# A minibinder against a YokE-like PH domain

The target was a YokE-like PH domain-containing protein from Actinomycetota.

Target sequence: MALKPTMEGMNEAAAQFLEPGEELVTIGWASEKGTKFYYVALTGKRLLIIKLSTFYKVKGAESIPIEELEGVSIYEGFKYALPDAQLISSMVETSLYVKTKDGKKRAFRFARILGLDNKQVPVDIMETLKIGA

Starting binder: SVARVARAFRDALFDALVAYGFDPDNLDEFFADAAEGLKEMPPEDMPMNVGALFFRVPDDEERRRLFRKFMRDAGFDVDEADRILETVRNQ

Backbone model:
Amino acid sequence: MALKPTMEGMNEAAAQFLEPGEELVTIGWASEKGTKFYYVALTGKRLLIIKLSTFYKVKGAESIPIEELEGVSIYEGFKYALPDAQLISSMVETSLYVKTKDGKKRAFRFARILGLDNKQVPVDIMETLKIGA
Amino acid sequence: SVARVARAFRDALFDALVAYGFDPDNLDEFFADAAEGLKEMPPEDMPMNVGALFFRVPDDEERRRLFRKFMRDAGFDVDEADRILETVRNQ
Repeated sequence: MALKPTMEGMNEAAAQFLEPGEELVTIGWASEKGTKFYYVALTGKRLLIIKLSTFYKVKGAESIPIEELEGVSIYEGFKYALPDAQLISSMVETSLYVKTKDGKKRAFRFARILGLDNKQVPVDIMETLKIGA
Repeated sequence: SVARVARAFRDALFDALVAYGFDPDNLDEFFADAAEGLKEMPPEDMPMNVGALFFRVPDDEERRRLFRKFMRDAGFDVDEADRILETVRNQ
């Protein structure tokens, strides 16, 4: 079987970085620019961005406390004809746009993954946080 | 060897992904990460796991051609290439 994101694997990875009592709200697999892979999680206190190798090994994590977020929004659809190889996919990706108060912007693209509700993750993050983008 | 597999993987995909507009510097990092991961991967698992990454190539015919080249250059059974890609697609 090929390695792929699983709920079990994502939960195990998140557990490495969650603090005692920290609530995991949702977690999904995302890419940045088609070549950088992450598990992106929302907890009760932060956006936890877990860095992955090409074959899903955890390399580390970044944290963005919720109070540092300026805007979170989603984009669904085929709006991007970008060089990230999304153009011909039979599946539409859902992008999560994240802006922090220090002016930094990130875009995480959540692809459809068989056996996971992965494209729902950015929707759940945006709707849980309800912060303007 | 792992080095042979990693080289075959990069040689099969790099130019195609550049043609699709991937940033060559990001691709260098991508293939370097893959090479490190292959060091810990059993050789029997390599065709399936590397094959999954060929789905960055959107065209089915091109993907099959490039993956067959990879399998040949890496020393795997080329006759298994189409079956492996179909298995990965259906996971």

Nothing was measured at the bench: all structures and effects on binding were computed predictions.

## Helix 3, helix 2 and the binder's tail

The first mutant was Asn49Gln/Pro58Asp/Gln91Arg. Binder Asn49 had hydrogen-bonded to the backbone of target Leu3 and rested against Ala2, Leu3 and Phe55. Pro58 had met target Ile88, while Gln91 had grazed target Met1, Ala2, Lys4 and Leu114. The calculation disfavored this mutant relative to the starting design, which remained the reference, meaning the best design so far. No reliable binding arrangement emerged. A longer amide at position 49 might have missed the backbone, but any of the changes could have been responsible.

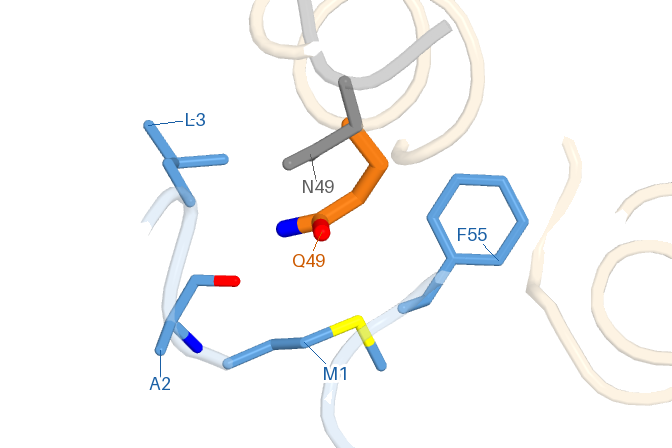
Asn49Gln, with the old side chain gray, the new one orange, and target Met1, Ala2, Leu3 and Phe55 blue. Throughout, dashed lines are the polar contacts of just the one model drawn; the text counts only contacts that most of the models share.

In Leu27Ile/Leu38Tyr/Ala52Ser, Leu27 had brushed target Thr35, Leu38 had leaned on target Phe55, and Ala52 had lacked a steady partner. This combination was strongly disfavored, and its placement was uncertain. Tyrosine may have crowded target Phe55, although that change was not tested alone.

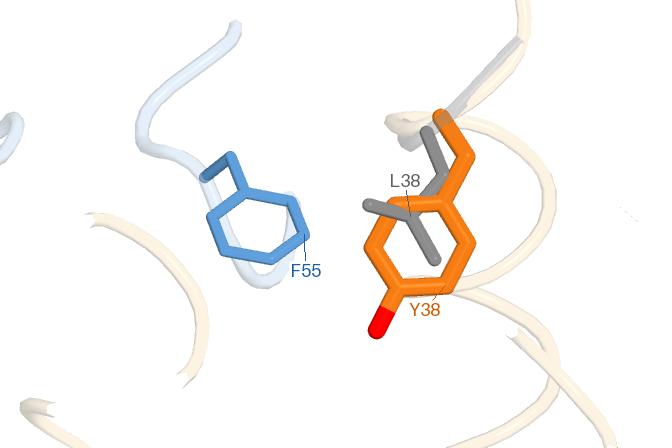
Leu38Tyr, overlaid on the reference pose beside target Phe55.

Gln91Val altered only the binder's terminal residue, which had lightly touched the target's N-terminus and Leu114. It was disfavored by the calculation and gave no dependable complex. Such faint original contacts did not explain the result.

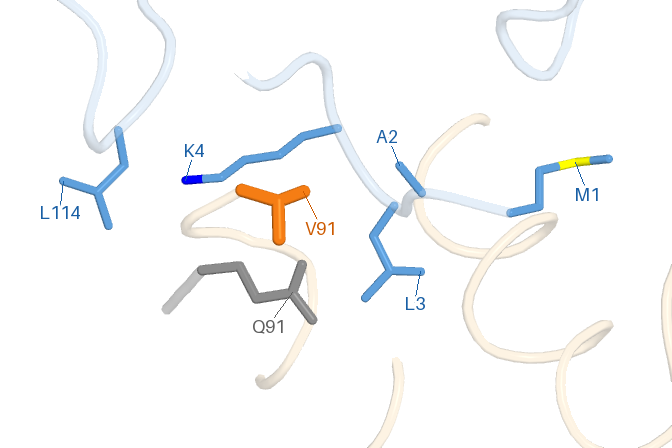
Gln91Val near target Met1, Ala2, Leu3, Lys4 and Leu114.

## Helix 2 opposite target Thr54

Gly21Phe/Phe30Arg/Asp33Thr replaced a glycine without regular contacts, a ring lying against target Thr35, Phe37 and Thr54, and an aspartate salt-bridged to target Lys59. The calculation strongly disfavored it and could not place the binder with confidence. Losing both aromatic packing and a charge pair, while adding positive charge near target lysines, was a plausible cause.

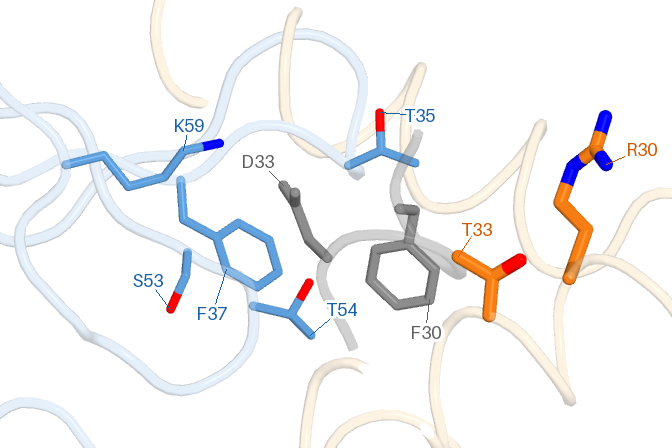
Phe30Arg and Asp33Thr, overlaid on the reference pose with target Thr35, Phe37, Ser53, Thr54 and Lys59.

Next came Glu29Arg/Ala34Leu/Leu53Trp. Glu29 had skimmed target Lys36, Ala34 had met target Thr54 through packing and a backbone hydrogen bond, and Leu53 had contacted target Thr54 and Phe55. The mutant was strongly disfavored, with no trustworthy pose. Larger side chains may have overfilled the space around target Thr54, and arginine may have repelled target Lys36.

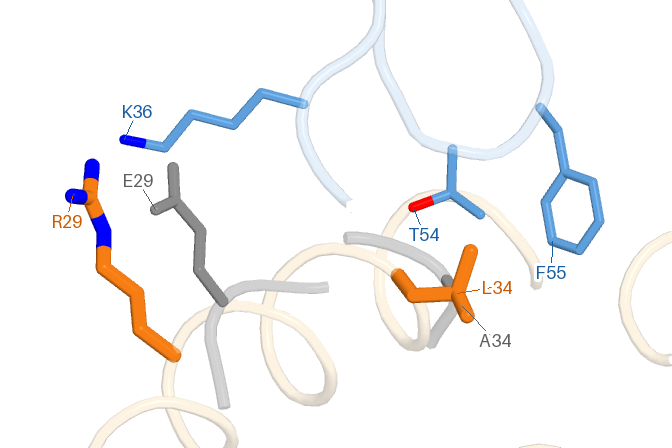
Glu29Arg and Ala34Leu, overlaid on the reference pose with target Lys36, Thr54 and Phe55.

## The loop before helix 2, and helix 3

Phe22Tyr added a hydroxyl to a loop residue that had lain over target Gly34 and Thr35. The calculation favored the change, and this mutant became the reference. Tyr22 kept the same partners, while binder Asn49 lost its packing against target Ala2. A polar tip may have suited a partly exposed ring, but no new contact accounted for the gain.

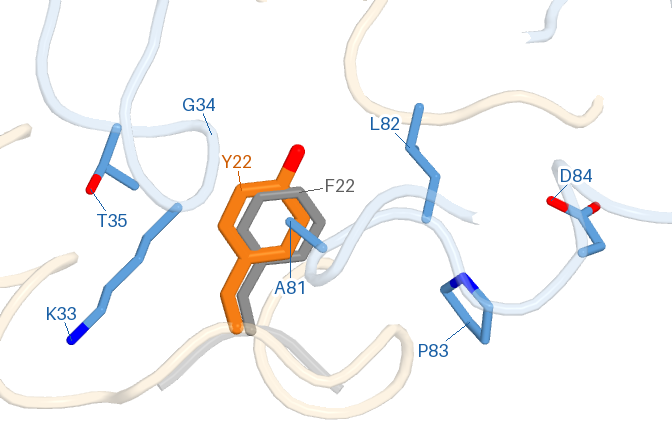
Phe22Tyr with target Lys33 to Thr35 and Ala81 to Asp84.

Val50Ile enlarged a helix 3 residue that had made no lasting target contact. It was neither favored nor disfavored, so valine stayed. Isoleucine only just reached target Phe55, apparently too lightly to matter.

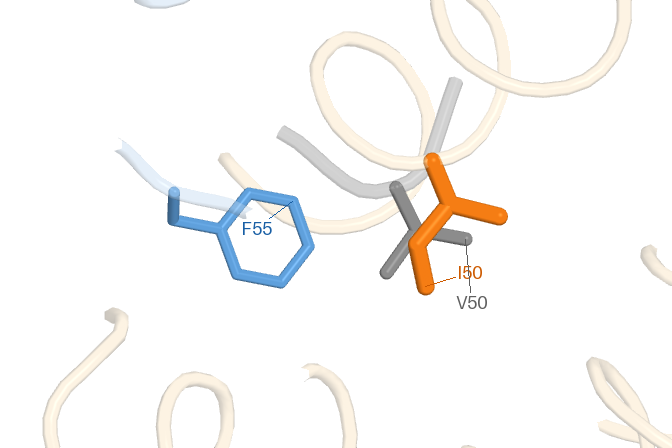
Val50Ile beside target Phe55.

Arg56Met removed a charged helix 3 side chain that had rested on target Phe37. This mutant was favored by the calculation and carried forward. Met56 merely grazed target Gly34, while binder Gln91 gained packing against target Met1. Shedding positive charge near a lysine-rich surface might have helped more than any contact methionine made.

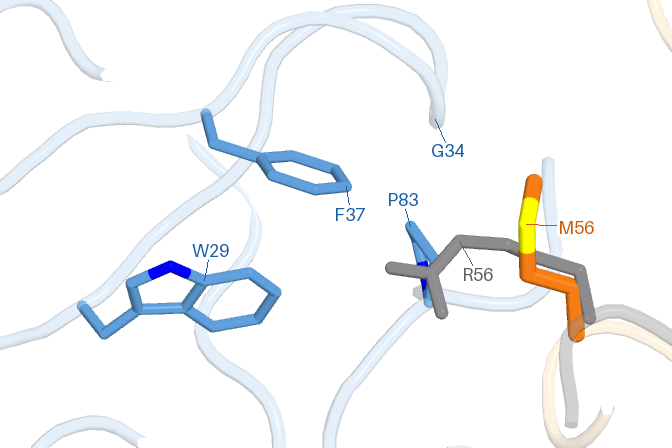
Arg56Met among target Trp29, Gly34, Phe37 and Pro83.

Tyr22Met/Asn49Asp/Arg89Asn changed the ring over target Gly34 and Thr35, the amide bonded to target Leu3, and a helix 5 arginine that had brushed target Leu114. The calculation strongly disfavored the set, leaving its binding geometry unresolved. Aspartate lacks asparagine's side-chain hydrogen-bond donor and methionine lacks a flat ring, so either loss could have contributed.

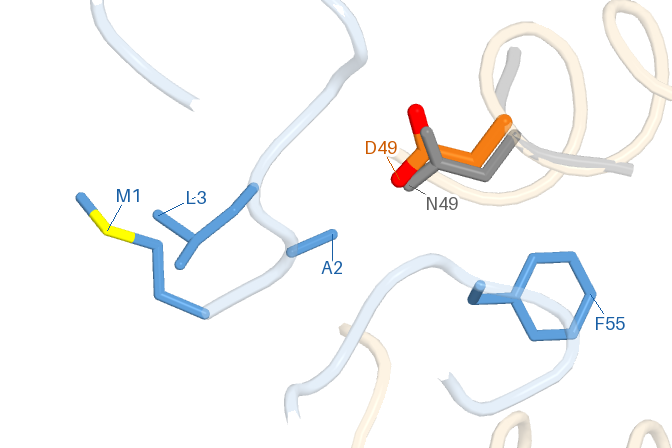
Asn49Asp with target Met1, Ala2, Leu3 and Phe55.

Phe55Trp concerned the binder's own Phe55, in helix 3, which had no consistent target partner. It was disfavored. Tryptophan found no partner either, but contacts elsewhere changed. Binder Ala34 gained a backbone hydrogen bond to target Thr54 and Asn49 regained target Ala2, whereas Leu53 lost target Phe37 and Gln91 lost target Met1. The larger ring perhaps acted indirectly, by disturbing the binder's helices.

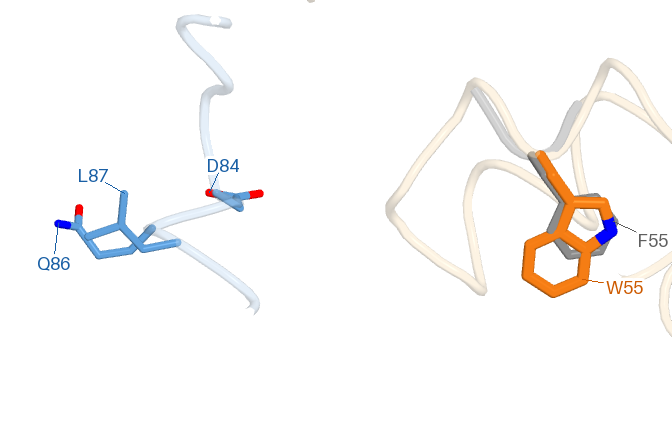
Binder Phe55Trp with target Asp84, Gln86 and Leu87.

## Along helix 2 and into helix 3

Phe30Ala removed the helix 2 ring that had spanned target Thr35, Phe37 and Thr54. The calculation strongly disfavored this single change. The binder shifted, and Ala30 packed only against target Thr35, with a backbone hydrogen bond to Thr54. Binder Leu53 also lost target Phe37. The ring therefore appeared to seat the helix, covering a surface that a methyl group could not.

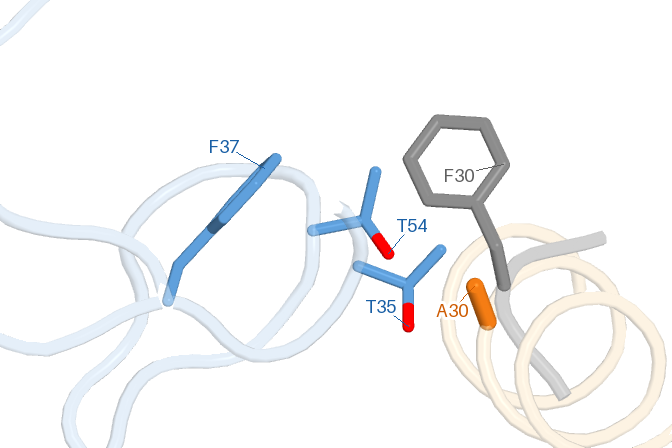
Phe30Ala opposite target Thr35, Phe37 and Thr54.

In Asn26Asp/Asp28Glu/Met48Glu, Asn26 had contacted target Thr35, Asp28 had held no steady contact, and Met48 had lain against target Met1 and Ala2. The calculation showed no real preference, and the reference was kept. Asp26 retained its partner, Glu28 remained free, and Glu48 kept its packing while adding hydrogen bonds to the backbone of target Met1 and Ala2. Those bonds may only have repaid the cost of displacing water.

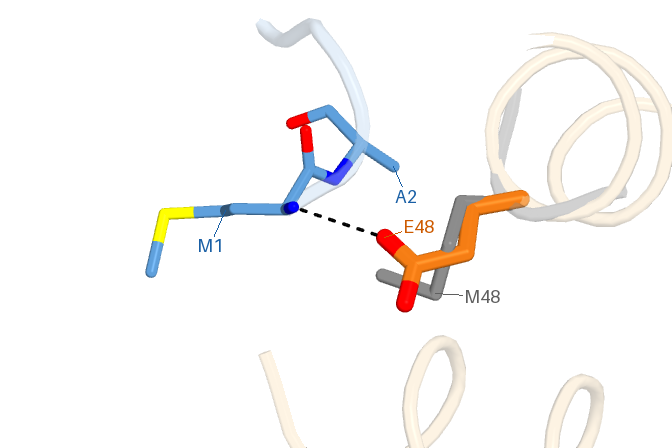
Met48Glu beside target Met1 and Ala2.

Gly37Asp put a side chain on helix 2 where glycine had scarcely reached target Phe55. Favored by the calculation, this mutant became the reference. Asp37 hydrogen-bonded to target Ser53 and the backbone of Thr54 and Phe55, and packed against target Phe55 and Lys57. Target Thr54 also gained a backbone hydrogen bond with binder Ala34, while losing its bonds to Asp33 and its packing with Leu53. The new carboxylate probably suited the loop's backbone NH groups, taking over part of Asp33's role.

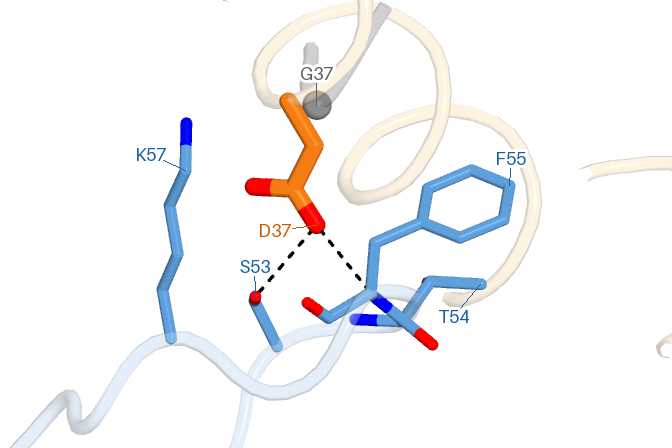
Gly37Asp with target Ser53, Thr54, Phe55 and Lys57.

## Helix 3, its adjoining loop and the charges on helix 2

Asn49Thr/Met56Thr/Pro58Trp replaced the amide bonded to target Leu3, a methionine that had skimmed target Gly34 and Thr35, and a proline that had grazed target Met91. It was strongly disfavored. In a shifted pose, Thr49 kept only target Phe55, Thr56 met target Pro5 and Ile113 and hydrogen-bonded to Tyr56, and Trp58 lay on target Ser89. Binder Ala34 and Gln91 lost hydrogen bonds, and Met41 left target Phe55. The new contacts apparently failed to make up for the old ones.

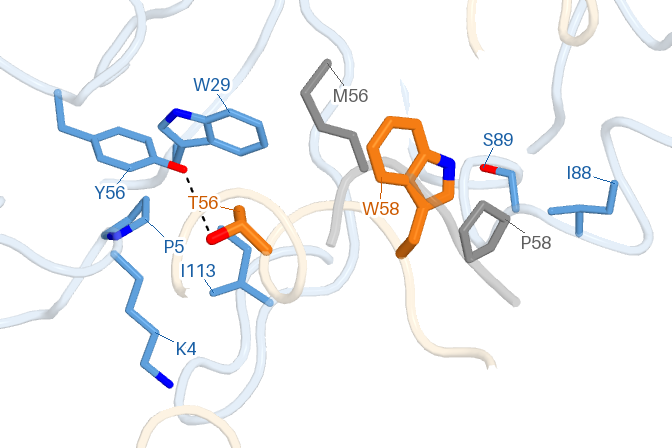
Met56Thr and Pro58Trp near target Pro5, Tyr56, Ser89 and Ile113, with the earlier binder overlaid on the mutant's pose.

Tyr20Arg/Asn26Asp/Pro58Leu changed residues with only glancing contacts: Tyr20 with target Tyr80, Asn26 with target Lys33, Thr35 and Lys36, and Pro58 with target Met91. The calculation favored the mutant, and all three changes were kept. Asp26 formed a salt bridge to target Lys36, Arg20 and Leu58 had no steady partners, and binder Met56 settled against target Trp29. The bridge was a plausible contributor, but it was not isolated, and Asn26Asp had earlier appeared without it in a neutral combination.

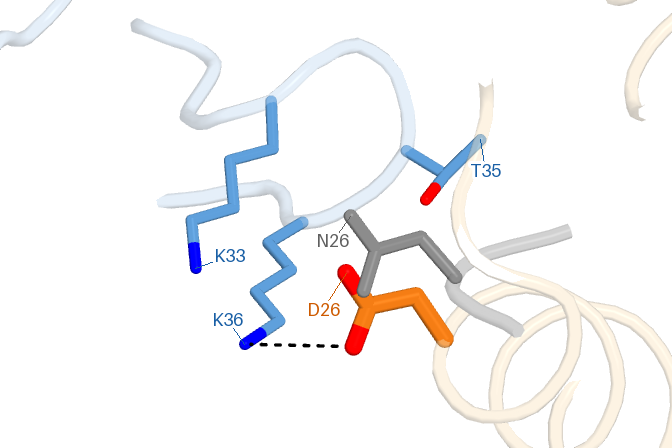
Asn26Asp with target Lys33, Thr35 and Lys36.

Asp33Gln neutralized and lengthened a helix 2 residue that had packed against target Ser53 and Lys59 and paired with that lysine's charge. It was strongly disfavored by the calculation. Gln33 only brushed target Thr54, and the binder moved. Its Phe30 and Ala34 lost backbone hydrogen bonds to target Thr54, and Glu29 replaced Asp26 as the partner of target Lys36. The short, charged aspartate probably helped hold the helix in register, consistent with the earlier mutant containing Asp33Thr.

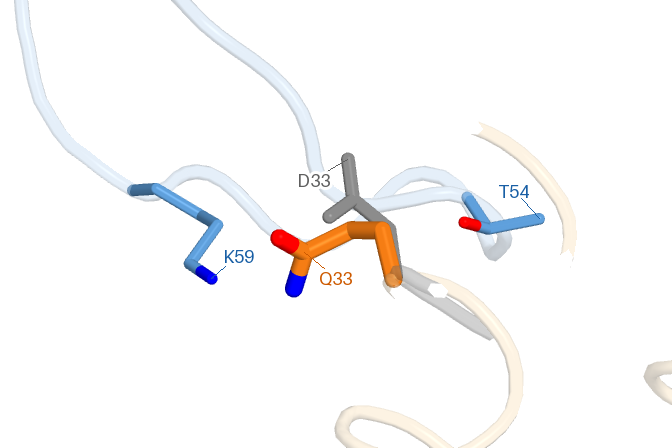
Asp33Gln near target Thr54 and Lys59, with the earlier binder overlaid on the mutant's pose.

## The whole interface

The best design carried Tyr20Arg/Phe22Tyr/Asn26Asp/Gly37Asp/Arg56Met/Pro58Leu. The calculation strongly favored it over the start and predicted its interface with confidence.

Final binder: SVARVARAFRDALFDALVARGYDPDDLDEFFADAAEDLKEMPPEDMPMNVGALFFMVLDDEERRRLFRKFMRDAGFDVDEADRILETVRNQ

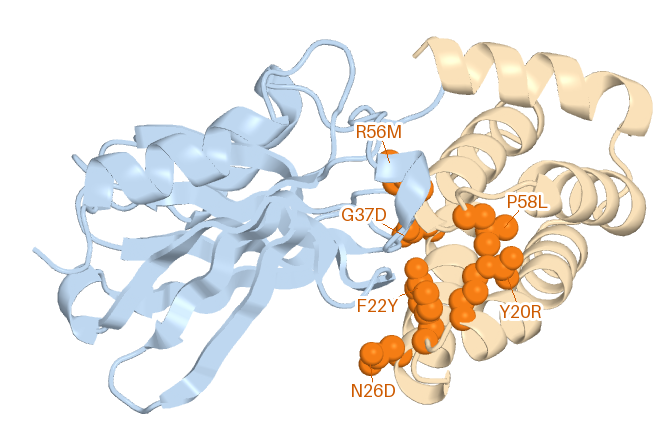
The final complex, with the target pale blue, the binder pale orange and the changed side chains as orange spheres.

The predictions favored a binder that laid an acidic helix 2 along the target's Ser53 to Lys59 stretch. Single changes supported a large aromatic side chain at binder position 30, aspartate at 33 facing target Lys59, and aspartate at 37 facing the backbone of target Thr54 and Phe55. They also favored tyrosine over phenylalanine at 22 and methionine over arginine at 56.

Other preferences rested on modelled contacts or combined changes. Acidic residues at binder positions 26 and 40 paired with target Lys36 and Lys57. A small Ala34 and hydrophobic Leu38, Met41 and Leu53 surrounded target Phe55, while the amides of Asn49 and Gln91 held the target's N-terminal backbone.

The predictions argued against trimming binder Phe30, neutralizing Asp33, or placing tryptophan at 55 or valine at 91. Less certainly, they also disfavored replacing Asn49 or adding bulk at 34, 38 and 53.